Redesigning a minibinder against a Helicobacter pylori restriction endonuclease

The target is a Helicobacter pylori restriction endonuclease, or possibly one domain of it: MIYLSKYGSNDGKDFENALKESFDLFREVIECEHIGGSGDTDIICKIQNEGNITPPYKINIDAKKSKKSTAQLNQKRLILHIEKHHSKYCIVVSSRFAKGVKNDIDGKNIVIIEAETLGRYISKECLSSDDGYANFTRIDKIIEKNYGKDITPLINKQIDEIYSF

The starting design is a 74-residue minibinder: RRRRRRRRSSRFNRLDLIAELMRIAYRLYFGGVSYDPEDDPDDPDDREELERAEEAFERLLREFLEYARRYARR

Modelled complex:
Amino acid sequence: MIYLSKYGSNDGKDFENALKESFDLFREVIECEHIGGSGDTDIICKIQNEGNITPPYKINIDAKKSKKSTAQLNQKRLILHIEKHHSKYCIVVSSRFAKGVKNDIDGKNIVIIEAETLGRYISKECLSSDDGYANFTRIDKIIEKNYGKDITPLINKQIDEIYSF
Amino acid sequence: RRRRRRRRSSRFNRLDLIAELMRIAYRLYFGGVSYDPEDDPDDPDDREELERAEEAFERLLREFLEYARRYARR
């Protein structure tokens, strides 16, 4: 209990678990596996388009501690993990991203998003839907058009357009 | 063999959903914050990151309260 009230996680395991639980709330996510351990992606999700006979595809989810000794993204490792698992792309989630992080992933099938925006999107979507799940298809479409970018502002715009204040 | 995704009925308890979302959102909002007082307790960028997360989470909590009130009025 007291540990959960501390600022940030020492080893990041709780953040990774929260990300897994978050992605389990997407309607199109049919499987979400926490891989864990050093040297590999944190989470792999299987995505299946609703009502589609096309086989599901995989995506990688990586949790990143925002600014300590790992302020930059290691795109080579991220790409190796995408290739290893035959994933469509990788989503990197952090509370904050270092300046210049976009240069690390330019031209790659990797996007970054702030954890706050992810949490806000999922919350609004789940509470507004009939089945209590969030829509991933809209996120997937944004990602496909914005490889190598921070999609945080695009997702915030989606939230504002759908759930006008 | 396959595993079917759990489906919620249209009459599921939205207050339970709010509680689930609050627990997840808290860990998303604060679990990635890099502030470590044992490492660099007075780093102003770390403190600013924490303050931003606190403000954002307070805004989200107000949204949860609004949804709960709407549910209770139905």

The binder's first helix lies against target A18, L19, L25, C126 and L127, while its second reaches target S95, R96 and K124. Every structure and binding effect here is computed, not measured. Swaps are always in the binder, and each variant is compared with the reference, the best design so far.

Binder I24 touches target E21, S22 and L25, Y35 touches target Y7, and A53 has no steady partner. Does the I24L, Y35M, A53Y variant bind more tightly? No, predicted binding is weaker. The binder shifts, L24 trades target L25 for A18, and M35 moves to target S5. Y53 hydrogen-bonds to target S95 while binder E49 stops doing so, suggesting competition.

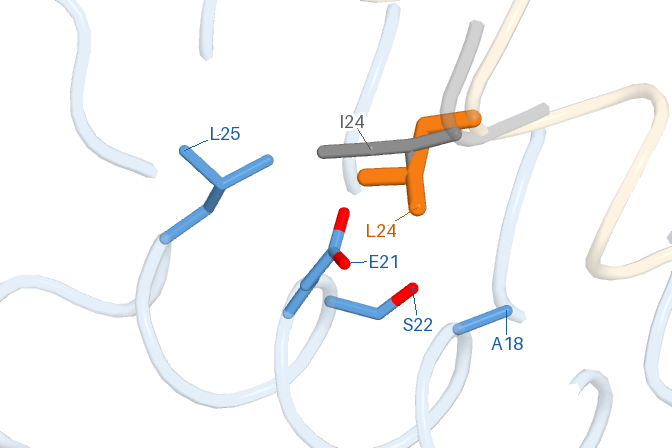
I24L beside target A18, E21, S22 and L25, with the old side chain gray, the new one orange and target residues blue. Here and below, any dashes link polar atoms that lie close in one sampled model; some don't hold up in repeat predictions, and the text doesn't count them.

Binder R27 forms salt bridges with target D14 and E21, and G32's backbone bonds to target S95. Is R27K with G32A expected to enhance or reduce affinity? Neither, so the reference stays. K27 keeps only the E21 bridge, while A32 meets target F15 and S95; losses and gains may cancel.

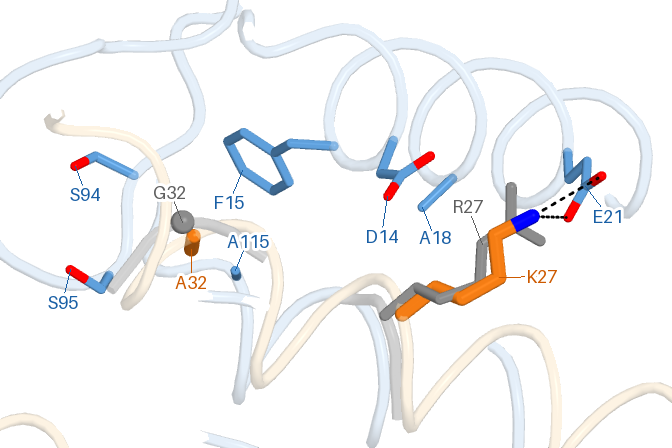
R27K and G32A near target D14, F15, E21 and S95.

Binder L21 rests against target S123, C126 and L127. Would L21N, together with R27K and G32Y, disrupt binding? Yes, predicted binding falls sharply. No reliable placement of the binder emerges, so contacts cannot explain it. Polar asparagine may suit the greasy patch poorly, or tyrosine may not fit where glycine sits.

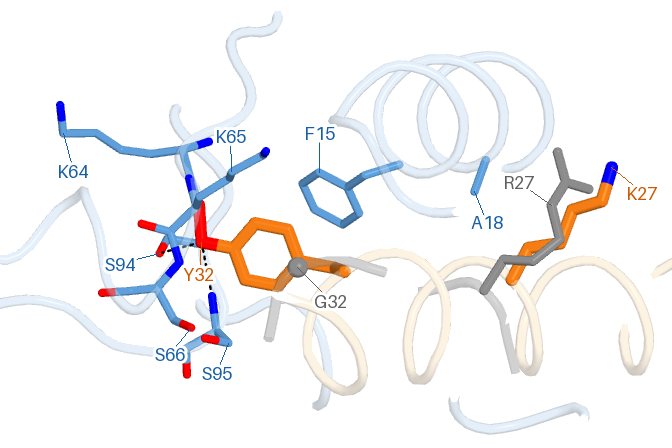
G32Y and R27K near target F15, A18, S66 and S95.

Binder R6, in the opening loop, grazes target Y133, and A25, in the first helix, has no lasting contact. What do R6P and A25M do to affinity? They are predicted to raise it, and this variant becomes the reference. P6 remains peripheral, while M25 reaches target G119 and I122. Its longer nonpolar chain plausibly fills a gap, though neither swap is tested alone.

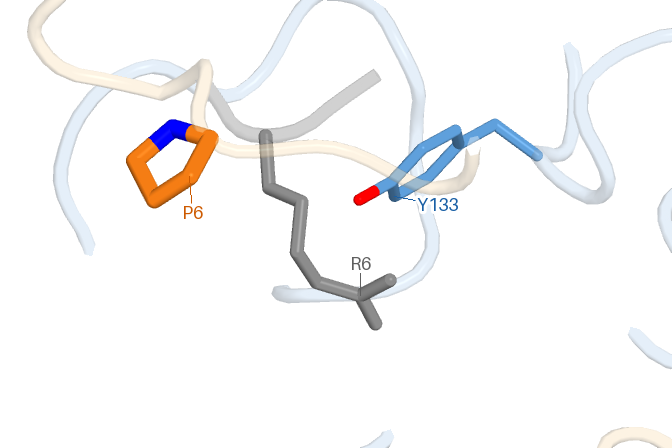
R6P beside target Y133.

Binder R4 contacts target D24 and I30, while Y29 lies on target E116 and G119, bonding to the E116 backbone. True or false: R4W with Y29V strengthens binding. False; modelled binding weakens. W4 keeps only I30, and V29 hardly reaches E116. Neither keeps its predecessor's hydrogen bond, a possible cause.

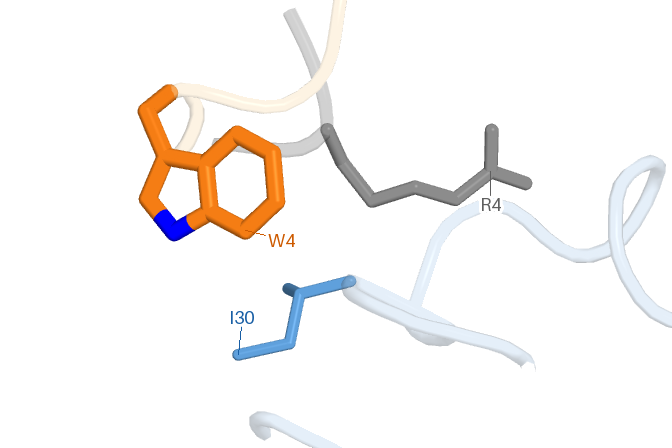
R4W beside target I30, with the old binder laid onto the new pose.

Binder Y26 touches target L4, G32 and E49 bond to target S66 and S95, and E49 also pairs with target R96. Are Y26R, G32S and E49D tolerated? Yes, with predicted affinity about level, and the reference stays. R26 leaves L4 and D49 loses S95, but S32 adds contact with target F15, perhaps compensating.

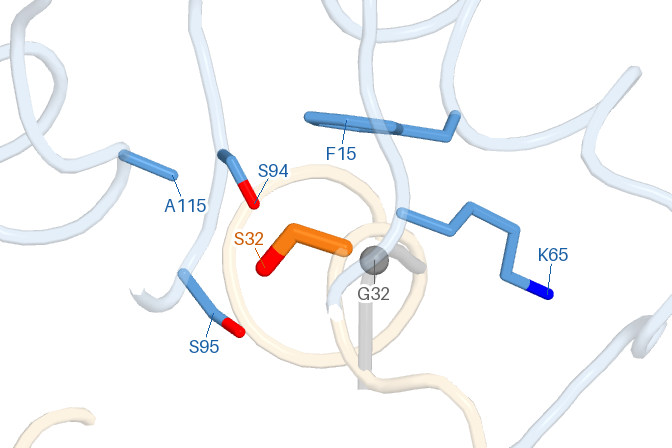
G32S near target F15, K65, S95 and A115.

Binder R7 skims target Y133, L21 covers target S123, C126 and L127, and R23 has no steady partner. Does the R7K, L21S, R23W variant bind more tightly? No, computed binding is far weaker. K7 meets target D131, W23 finds no partner, and S21 retains only S123. As with asparagine, a polar residue at 21 probably leaves the hydrophobic patch poorly covered.

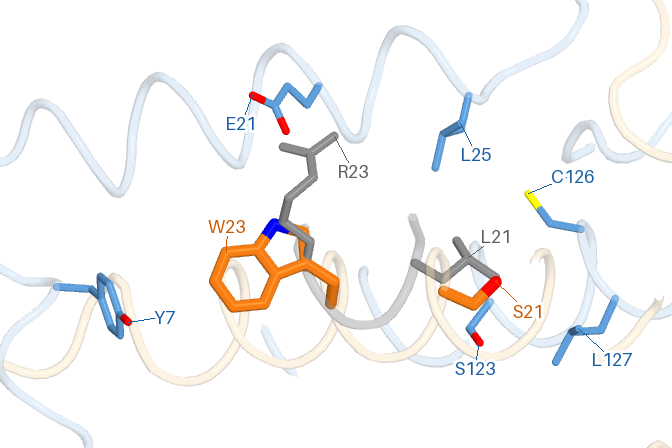
L21S and R23W near target E21, S123, C126 and L127.

Binder R27 still bridges target D14 and E21, G32 bonds to target S66 and S95, and D39, between the helices, now lacks a steady partner. Are R27K, G32A and D39F expected to enhance or reduce affinity? To enhance it, and all three enter the reference. K27 keeps E21, A32 meets target F15 and S95, and F39 settles on target L4. Binder Y35 also gains target G12 and F15. The earlier neutral result for R27K with G32A points toward the hydrophobic F39, although the background differs.

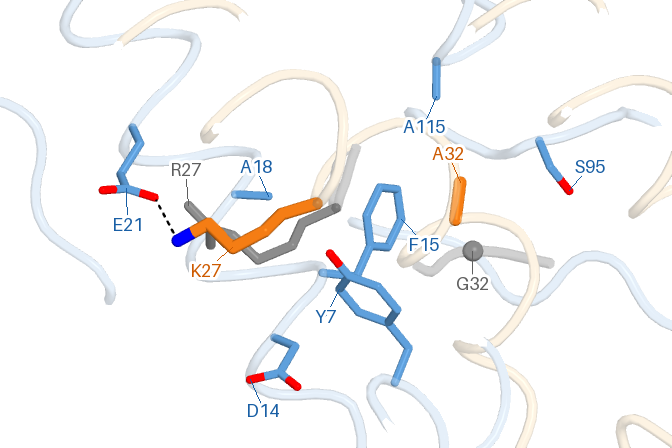
R27K and G32A among target Y7, D14, F15, E21 and S95.

At the binder's tip, R1 has no regular partner, and R3 and R4 only brush target I30. Would R1H, R3S and R4G disrupt binding? No, predicted binding looks undisturbed, and the reference stays. S3 still brushes I30 and G4 lets go, suggesting that this end contributes little.

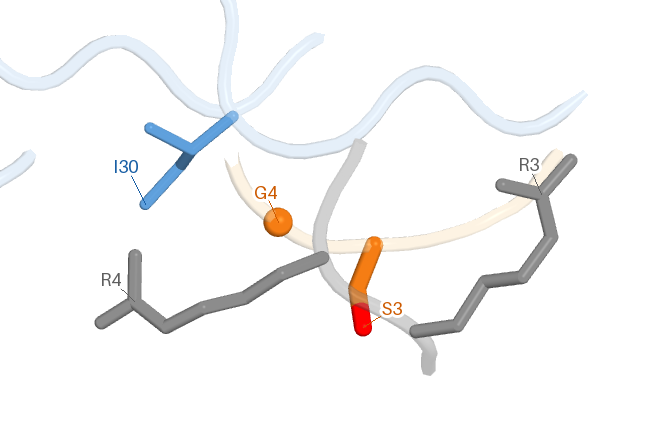
R4G and R3S beside target I30.

Binder E49 engages target S66, S95 and R96, while R52 sits near R96's like charge. What do E49D and R52K do to affinity? Nothing meaningful in the prediction, so neither is kept. D49 retains the salt bridge but loses the S66 and S95 bonds, and K52 grazes target E116. Reduced repulsion may offset the loss.

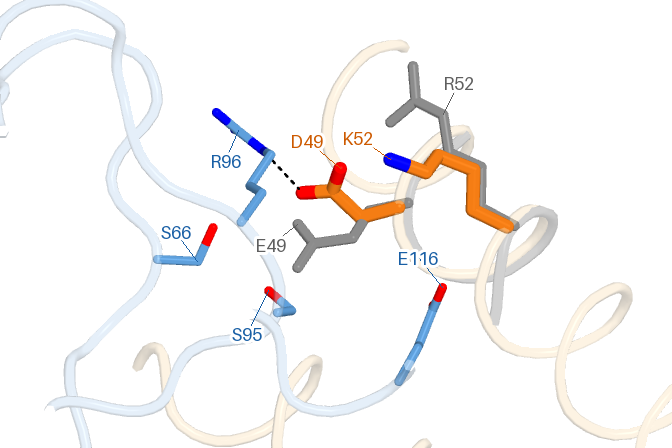
E49D and R52K near target S66, S95, R96 and E116.

Binder K27 pairs with target E21, L50 touches target M1 and L4, and A56 touches target E116. True or false: K27A, L50A and A56I strengthen binding. False; predicted binding gets much weaker. A27 loses the salt bridge, A50 moves to target Y7, and I56 stays on E116. Lost charge pairing and thinner hydrophobic packing could both matter.

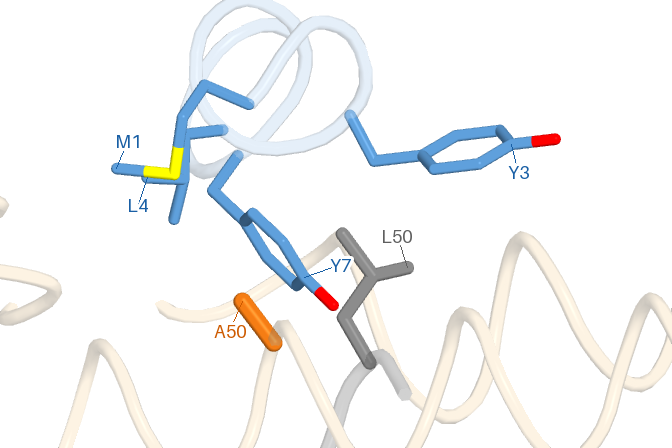
L50A near target M1, Y3, L4 and Y7.

Binder Y29 bonds to the backbone of target E116 and R120, L50 touches target M1 and L4, and E63 pairs with target K124. Are Y29H, L50V and E63D tolerated without loss? No, computed affinity drops. D63 keeps its bridge, but H29 loses the backbone bonds and V50 loses M1, probably for lack of reach.

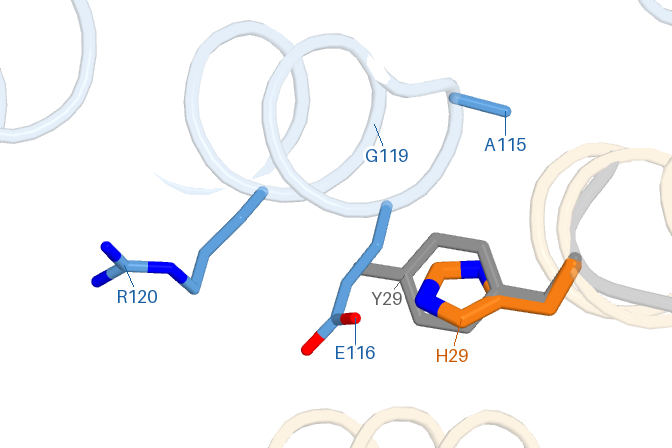
Y29H near target A115, E116, G119 and R120.

Binder R8 bonds to the target backbone at D131 and G132, and R14 at L127, S129 and D130. Binder F30 touches target Y3. Does the R8K, R14Y, F30S variant bind more tightly? No, it is predicted to bind more weakly. K8 and S30 disengage, and Y14 merely skims S129. Arginine's branched, hydrogen-donating tip may suit this target loop especially well.

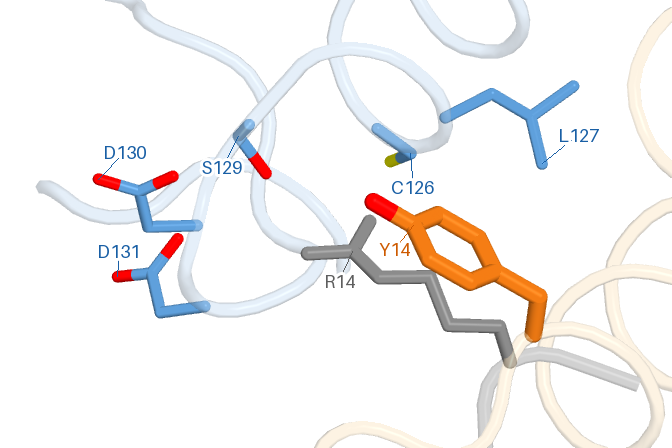
R14Y near target L127, S129 and D130.

Binder F30 and E54 both contact target Y3, E54 with a hydrogen bond, and R52 lies near target R96. Are F30Y, R52V and E54P expected to enhance or reduce affinity? To reduce it. Y30 moves to target K6 and Y7, and P54 also leaves Y3. V52 removes the charge repulsion, but losing Y3 and placing proline in a helix may outweigh that.

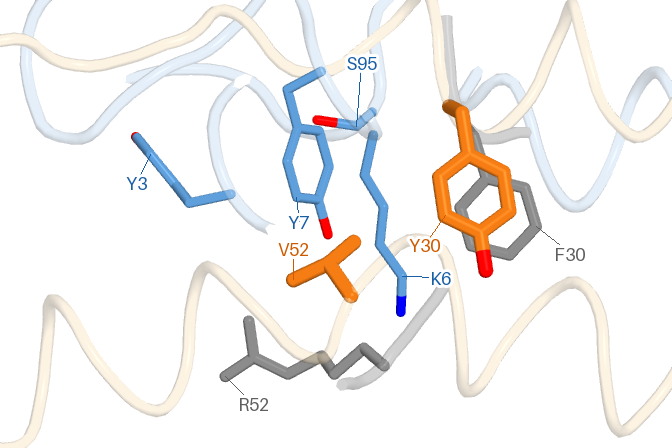
F30Y and R52V near target Y3, K6, Y7 and S95.

Binder L28 nestles among target F15, A18, L19 and A115, Y35 lies by target F15 and bonds to target E16, and F39 covers target L4. Would L28F, Y35W and F39L disrupt binding? Yes, severely, in the prediction. F28 touches more of the target, yet W35 loses the E16 bond and L39 leaves L4. Binder I24 and M25 lose contacts too, so the larger side chains may wedge the helix away.

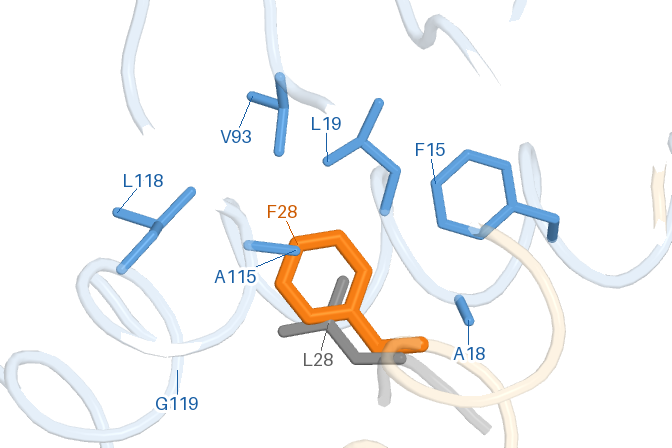
L28F among target F15, A18, L19, V93, A115 and L118.

Binder R3 brushes target I30 and E31, and S34 touches target Y7. Are R3S and S34D tolerated? Yes, with predicted affinity essentially unchanged, and the reference stays. S3 remains marginal, while D34 bonds to the backbone of target G8 and S9. The cost of stripping water from aspartate may cancel that gain.

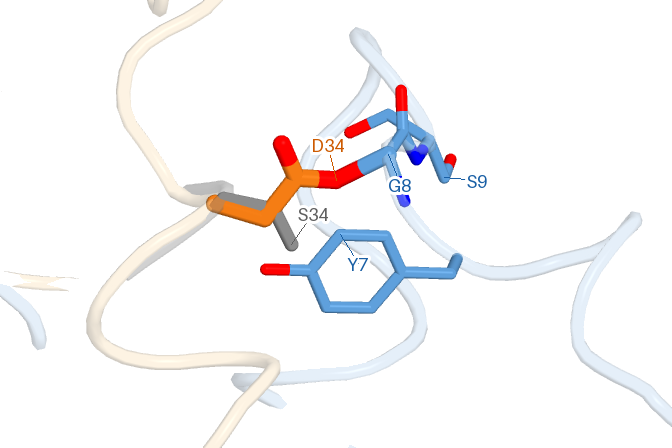
S34D beside target Y7, G8 and S9.

The best design overall, predicted to bind better than the start, carries R6P, A25M, R27K, G32A and D39F: RRRRRPRRSSRFNRLDLIAELMRIMYKLYFGAVSYDPEFDPDDPDDREELERAEEAFERLLREFLEYARRYARR

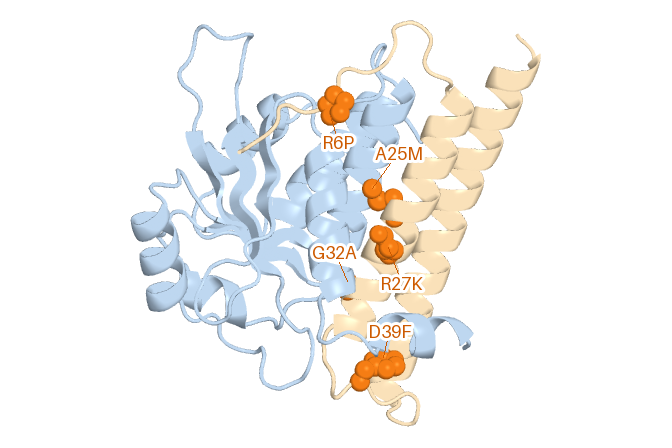
The final complex, with the target pale blue, the binder pale orange and side chains that differ from the start as orange spheres.

The predictions favor a fitted hydrophobic face on the binder's first helix: L21 against target C126 and L127, M25 against target G119 and I122, and L28 and a small residue at 32 against target F15. Binder F39 and L50 extend this packing to target L4.

Around that face, they favor polar groups with reach: arginines at 8 and 14 and tyrosine at 29 for the target backbone, tyrosine at 35 for target E16, a positive residue at 27 for target E21, and acids at 49 and 63 for target R96 and K124. The binder's tip looks permissive.

Because the swaps come in groups, individual roles remain inferences. Still, the predictions argue against polar residues at 21, bulkier ones at 28, 32 and 35, shorter ones at 29 and 50, and proline within the second helix.